Biochemist: The target is NADH-quinone oxidoreductase subunit F from Bacillota, possibly just one domain of it: MIAIEVCVGSSCFLRGAEAVIRILQELVERHGVKAEVTLRGSFCMESCTQGVTIRIGPHLHRGVFPEQVPALFAREVLSELAGGGGEGGR

The starting nanobody, numbered sequentially along the chain, is: EVQLAESGGGLVEPGGSLRLSCAASGRISLILSRGWGRQAPGKQRELVATILIDGTIIYVDSVKGRFTISRDNAKNTVYLQMNSLKPEDTAVYYCNALVSNENGELWLSWGQGTQVTVSS

Predicted structure:
């Protein structure tokens, strides 16, 4: 289970948090990983002057723009889910 | 989940006004935001206006001074008053709600959309 936390404070909304959440929802549905991924909101994340702050598992990502989300999802979510199974268990 | 129903779209001349409404119903745990987006043909959906749970209101720059978002919590309804309409405001307008359940999980919901057309 991987938790994705998106900052939902007002400055992050101004910088695109709604679009980030929309794209994450679409990616979770498209890749069929709803059982492996949970999407949560947080107001206590660090404020950034650019982009949206999100946390994926233990890693904090600052300055995320909506167009970067698909690549970030593949790198931090899909790769982690695939690597966790090992070669013999795939 | 939350059900959203938009109304109030239509055809209007440049410089005219329309008032959109969005009623929410269904299971609602905690509403973090209510708002409006729009999508013109061939373009990506864009934010128009949002009211956050703390009362903060956000507008995209292109509508500031012309559009006003408001809400009536007793009716679970948000409104978008659109004044000084321009042809570039032509789009399908969608209301949305970002909700959180008791487990802290997020869900962003959208209505079916209402067409707004601004032409002479």

Structural biologist: Every structure and change in binding here comes from a computational model, and none is measured.

Biochemist: The first trial changes the nanobody's asparagine 101 to aspartate and leucine 106 to isoleucine, both in CDR3. What happens?

Structural biologist: Asn101 has no lasting target contact. Leu106 lies against target Ile21, Leu39, Arg40 and Gly41, pairing backbones with Leu39. Computed binding goes up, and both mutations carry forward. The contacts are unchanged, so they don't explain the gain, though isoleucine's beta-branched side chain may suit an extended backbone beside the target's strand.

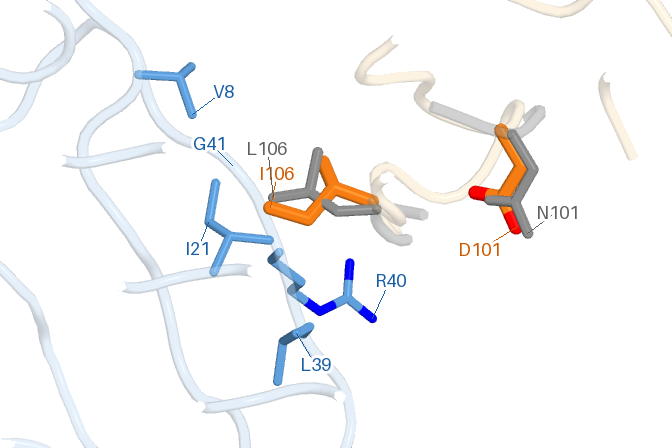
Leucine 106 to isoleucine and asparagine 101 to aspartate, with old side chains gray, new ones orange, and target Val8, Ile21 and Leu39 to Gly41 blue. Each close-up shows one of several predicted models, with close polar atoms joined by dashes; only those that persist from model to model count as bonds in the text.

Biochemist: What about serine 33 to asparagine, in CDR1?

Structural biologist: Ser33 rests on target Phe13. The variant is inferior by the score. Asn33 only grazes the ring, although binder Leu108 gains target Ile21. The amide may fit less well in these surroundings.

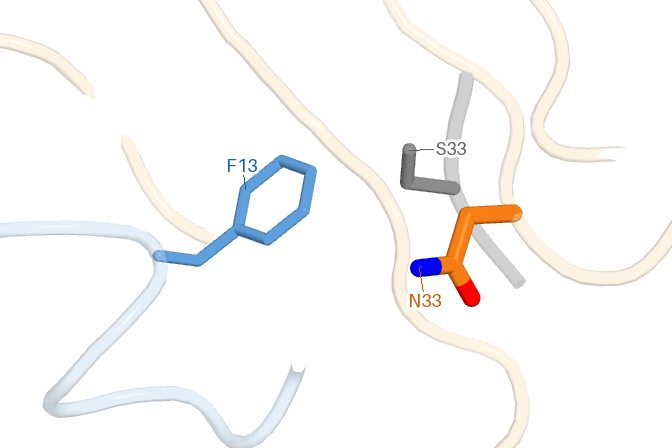
Serine 33 to asparagine, with target Phe13.

Biochemist: Next come serine 33 to lysine, threonine 50 to valine, leucine 98 to alanine and glycine 104 to asparagine.

Structural biologist: Ser33, Thr50 in CDR2 and Leu98 in CDR3 all meet target Phe13. Leu98 also reaches Ile21, while Gly104 skims the target's strand. The set is predicted to weaken binding. Lys33 forms a salt bridge with target Glu18, and Asn104 pairs backbones with Gly41. But Val50 loses Phe13, Ala98 loses Ile21, and binder Asn103 and Leu108 lose their hydrogen bonds. Those losses probably outweigh the gains.

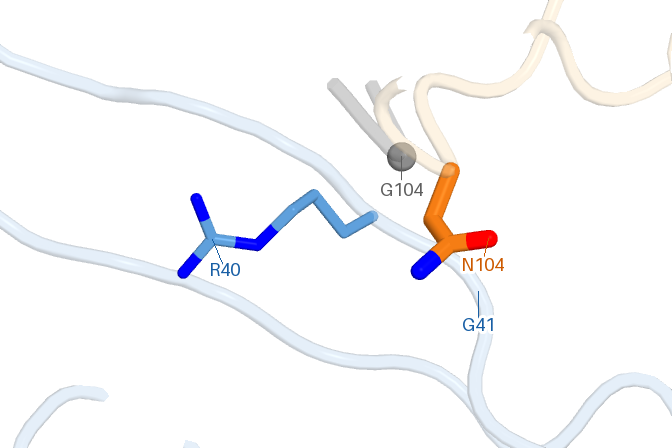
Glycine 104 to asparagine, with target Arg40 and Gly41.

Biochemist: And leucine 98 to tryptophan on its own?

Structural biologist: Leu98 spans target Phe13 and Ile21. The modelled interface deteriorates sharply, and the nanobody has no reliable placement. The indole is probably too large for that space.

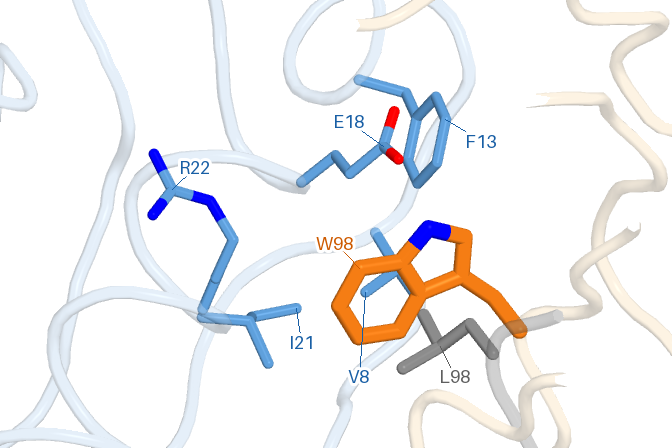
Leucine 98 to tryptophan, with target Val8, Phe13, Glu18, Ile21 and Arg22.

Biochemist: How do isoleucine 106 to threonine and leucine 108 to phenylalanine fare?

Structural biologist: Ile106 covers target Ile21 and the strand. Leu108, also in CDR3, lies along the target's helix at Glu18 and Arg22, its backbone hydrogen-bonding to Gln25. Computed binding falls steeply, leaving no trustworthy arrangement to inspect. Either a hydroxyl in a nonpolar spot or a ring crowding the helix could be responsible.

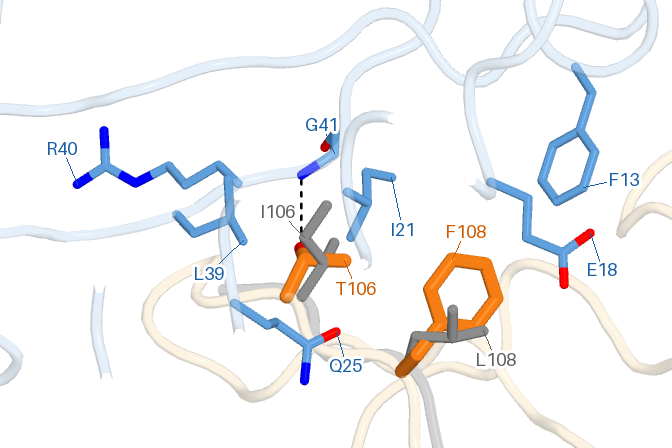
Isoleucine 106 to threonine and leucine 108 to phenylalanine, with target residues including Glu18, Ile21, Gln25 and Leu39.

Biochemist: Suppose leucine 108 to phenylalanine comes with leucine 98 to alanine.

Structural biologist: Leu108 sits on the target's helix, and Leu98 on its Phe13 and Ile21. This pair is far inferior by the score, with the docking unresolved. Alanine removes hydrophobic surface and phenylalanine adds bulk, but their effects can't be separated.

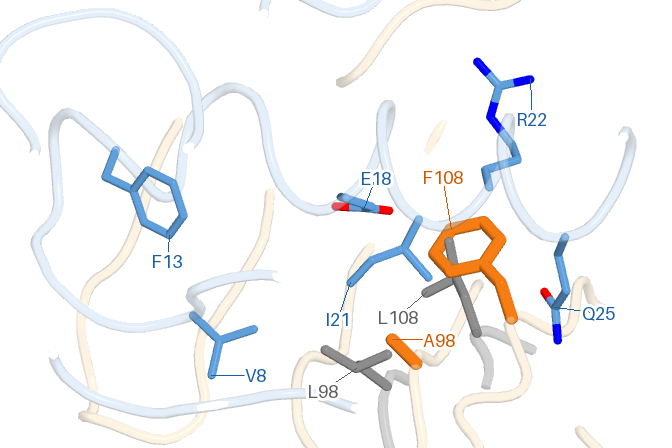
Leucine 108 to phenylalanine and leucine 98 to alanine, with target residues including Phe13, Ile21 and Arg22.

Biochemist: Now take serine 33 to glycine, leucine 98 to phenylalanine, asparagine 103 to serine and glycine 104 to isoleucine.

Structural biologist: Ser33 and Leu98 touch target Phe13, Asn103's backbone hydrogen-bonds to target Arg40, and Gly104 brushes the same strand. The prediction is much weaker binding, with no dependable geometry. A ring at 98 may crowd the site, or replacing glycine may strain the loop.

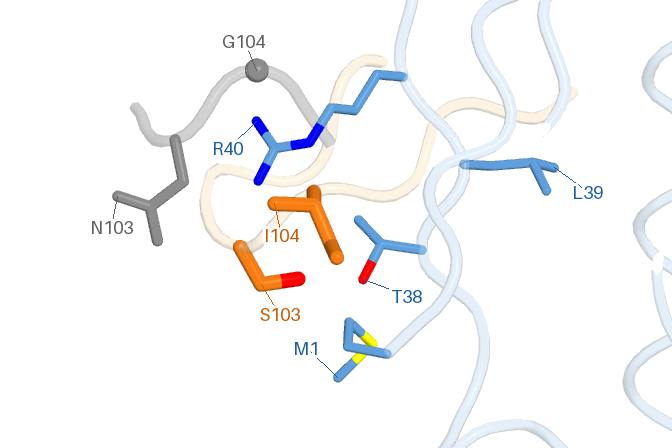
Glycine 104 to isoleucine and asparagine 103 to serine, overlaid on the earlier design's pose, with target Met1, Thr38, Leu39 and Arg40.

Biochemist: What does leucine 52 to phenylalanine do, in CDR2?

Structural biologist: Leu52 contacts target Ser10 and Phe13. The modelled interface improves, making this the current lead. Phe52 keeps both and extends to target Gly9, whose lack of a side chain probably leaves room for a flat ring. Framework Leu47 gains target Phe13, while Ser33 eases away from it and Leu98 from Ile21.

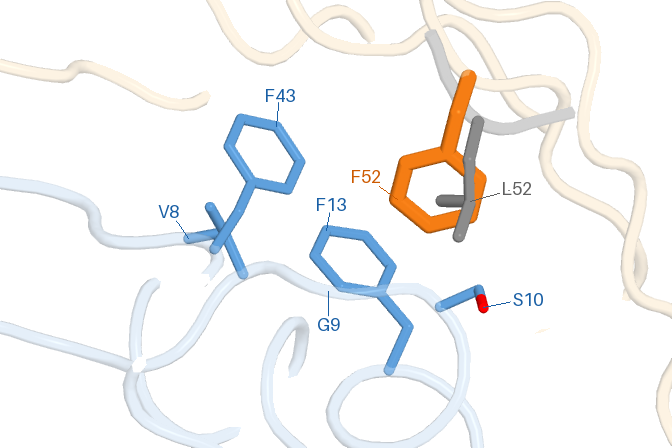
Leucine 52 to phenylalanine, with target Val8, Gly9, Ser10, Phe13 and Phe43.

Biochemist: Then there is phenylalanine 52 to aspartate, with isoleucine 58 to valine, tyrosine 59 to arginine and leucine 108 to glutamine.

Structural biologist: Phe52 covers target Gly9, Ser10 and Phe13. In the same loop, Ile58 meets target Phe13 and Leu14, and Tyr59 grazes Leu14. Leu108 lines the target's helix. Computed binding drops a long way. Asp52 keeps only Ser10, and Val58 loses Phe13. Gln108 hydrogen-bonds to the backbone of target Glu18, but binder Asn96 loses its bond to that residue. Reduced nonpolar coverage is a plausible cause.

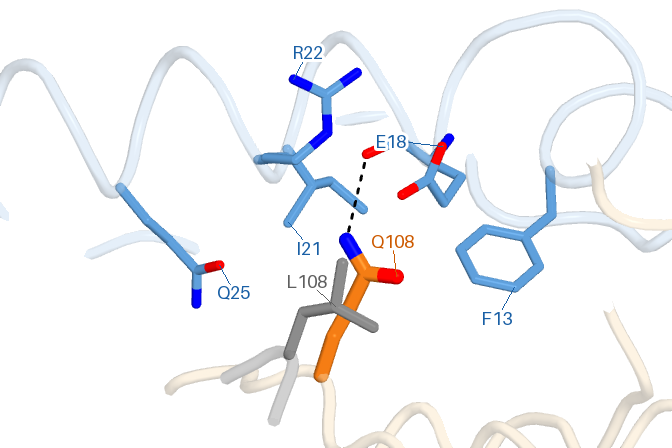
Leucine 108 to glutamine, with target Phe13, Glu18, Ile21, Arg22 and Gln25.

Biochemist: What if the only mutation is isoleucine 106 to leucine?

Structural biologist: Ile106 bridges target Ile21 and the strand from Leu39 to Gly41. Reverting it is predicted to weaken binding greatly. Leu106 keeps the backbone pairing but loses Ile21, and binder Trp107 loses target Gln25. Side-chain shape seems to matter here, which suggests isoleucine drove the first trial's gain.

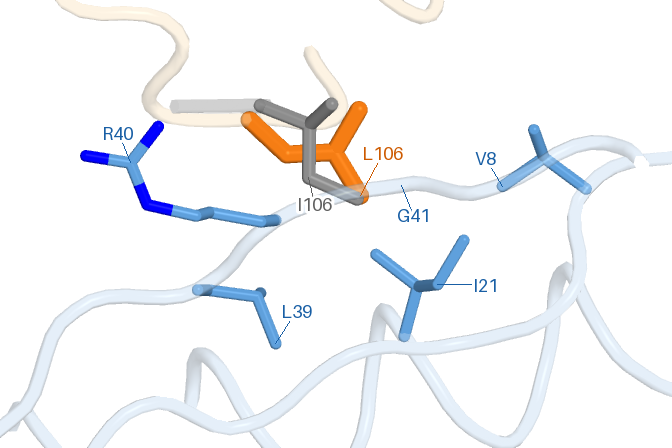
Isoleucine 106 to leucine, with target Val8, Ile21 and Leu39 to Gly41.

Biochemist: How does serine 33 to asparagine behave with Phe52 present?

Structural biologist: Ser33 now only skims target Phe13. Computed binding is about level, and the current lead stays. Asn33 settles against the ring, and binder Leu98 regains target Ile21, without a net benefit. The earlier penalty apparently depends on the neighboring residues.

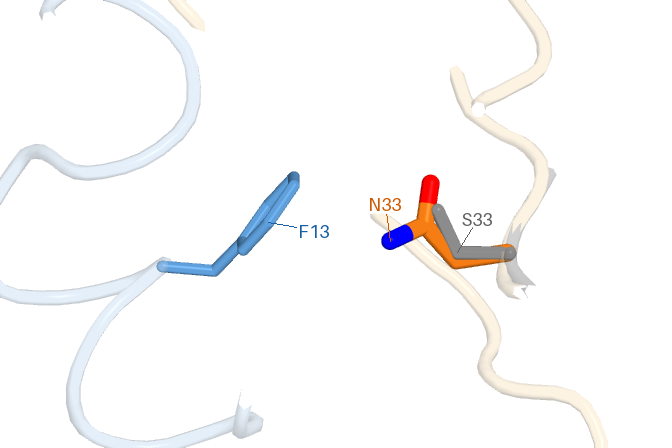
Serine 33 to asparagine, with target Phe13.

Biochemist: And asparagine 103 to aspartate?

Structural biologist: Asn103 hydrogen-bonds to target Arg40 through its backbone. The score hardly moves, so the mutation isn't kept. Asp103 makes the same bond with no salt bridge, which may be why the charge adds nothing.

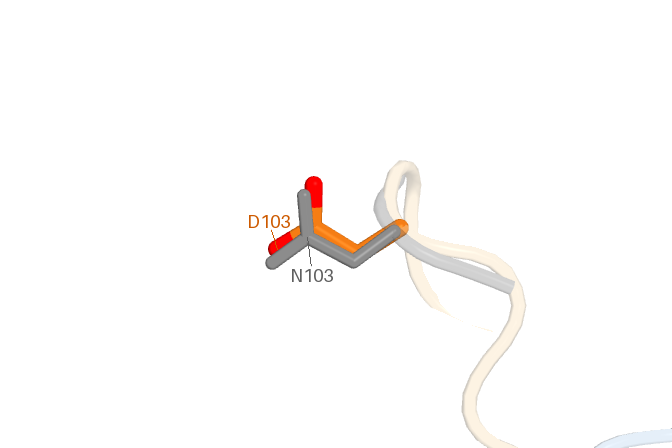
Asparagine 103 to aspartate, with no target residue near enough to be drawn.

Biochemist: What about tryptophan 107 to glutamine, in CDR3?

Structural biologist: Trp107 leans on target Gln25. Predicted binding is essentially unchanged, and the current lead stands. Gln107 makes only a glancing contact there, so the large ring seems dispensable.

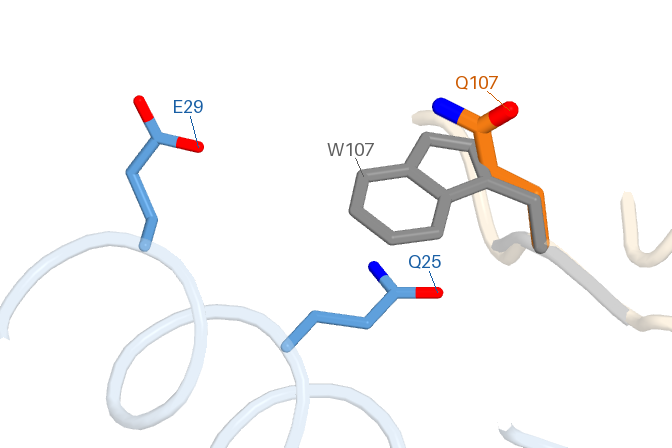
Tryptophan 107 to glutamine, with target Gln25 and Glu29.

Biochemist: Consider leucine 30 to arginine, threonine 50 to serine, asparagine 103 to aspartate and tryptophan 107 to threonine.

Structural biologist: Leu30, in CDR1, has no stable target contact. Thr50 meets target Phe13, Asn103 bonds to Arg40, and Trp107 touches Gln25. The combination is superior by the score and becomes the current lead. Arg30 stays clear of the target, Ser50 and Thr107 touch it only lightly, and Asp103 keeps its bond. Binder Leu47 shifts from target Phe13 to Leu14. These contacts don't explain the gain, and no single mutation can be credited.

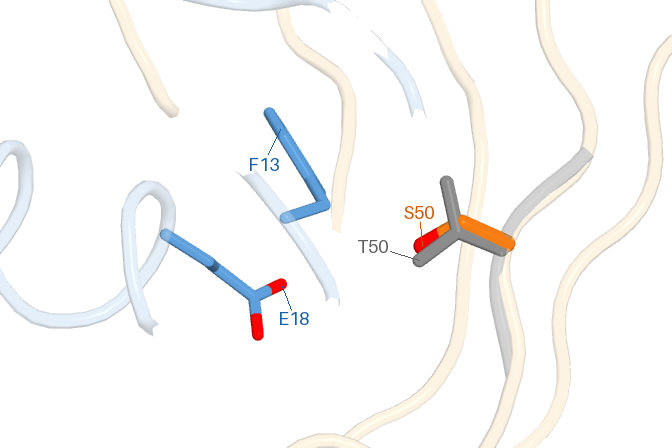
Threonine 50 to serine, with target Phe13 and Glu18.

Biochemist: What follows from serine 33 to glycine and leucine 108 to glycine?

Structural biologist: Ser33 brushes target Phe13, while Leu108 lies against Ile21 and Arg22 and bonds to Gln25. The modelled interface deteriorates badly. The nanobody docks differently, with Gly33 out of contact and Gly108 pairing backbones with target Arg62. Losing the leucine probably removes an anchor, though both glycines could also loosen their loops.

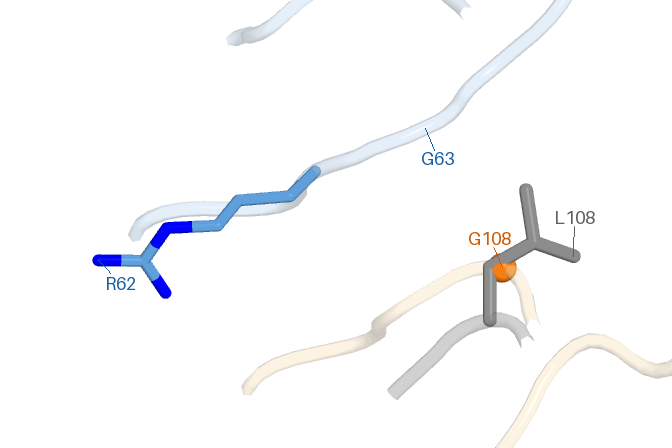
Leucine 108 to glycine, with the old binder overlaid on the new pose, beside target Arg62 and Gly63.

Biochemist: And leucine 98 to isoleucine, aspartate 103 to glutamate, glutamate 105 to aspartate and isoleucine 106 to tryptophan?

Structural biologist: Leu98 touches target Val8, Phe13 and Ile21. Asp103 bonds to target Arg40, Glu105 skims that strand, and Ile106 joins it to Ile21. Computed binding goes down steeply, and no credible complex emerges. Tryptophan overfilling the space at 106 is a likely cause, but it isn't isolated.

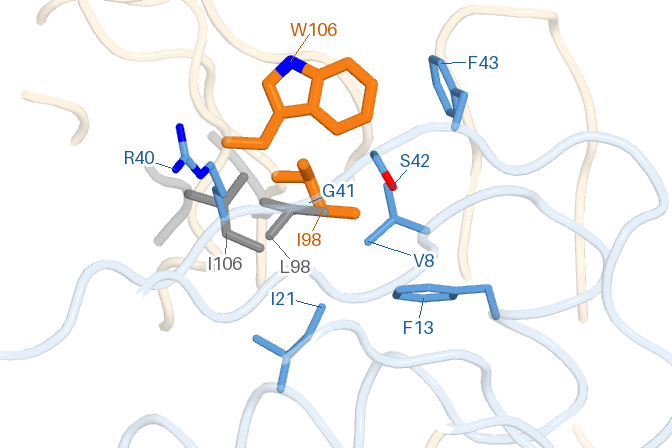
Isoleucine 106 to tryptophan and leucine 98 to isoleucine, with target residues including Val8, Phe13, Ile21 and Arg40.

Biochemist: Which design is best overall?

Structural biologist: The one carrying Arg30, Ser50, Phe52, Asp101, Asp103, Ile106 and Thr107. It is far superior to the start by the score, although its predicted interface is only moderately confident: EVQLAESGGGLVEPGGSLRLSCAASGRISRILSRGWGRQAPGKQRELVASIFIDGTIIYVDSVKGRFTISRDNAKNTVYLQMNSLKPEDTAVYYCNALVSDEDGEITLSWGQGTQVTVSS

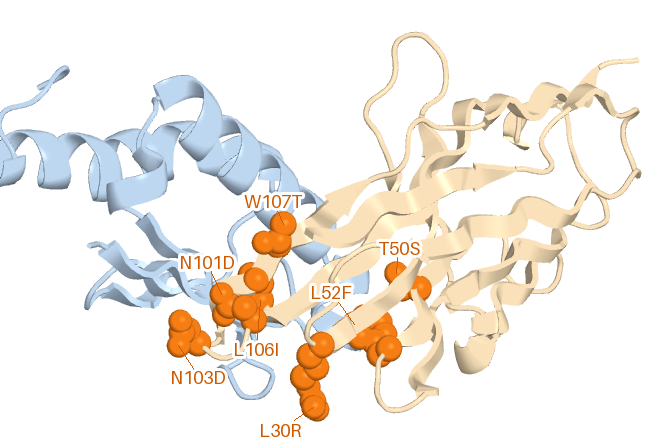
The final complex, with the target pale blue, the binder pale orange and side chains that differ from the start as orange spheres.

Biochemist: So what does this target want from a binder?

Structural biologist: The predictions favor closely fitted nonpolar side chains around target Phe13 and Ile21. That means phenylalanine at binder position 52, over target Gly9, Ser10 and Phe13, with Ile58 nearby on Phe13 and Leu14. In CDR3, it means leucine at 98, isoleucine at 106 and leucine at 108, all meeting target Ile21.

The modelled hydrogen bonds run from binder Asn96 to target Glu18, and from the backbone at 103, 106 and 108 to target Arg40, Leu39 and Gln25. Framework Leu47 and Trp110 add contacts with the target's helices. Position 107 tolerates smaller polar residues, and 103 takes asparagine or aspartate.

The predictions argue against tryptophan at 98 and leucine at 106. With less certainty, since those mutations came in groups, they also disfavor other replacements at 98, 106 and 108, aspartate at 52, and giving up hydrophobic contact for a new polar bond.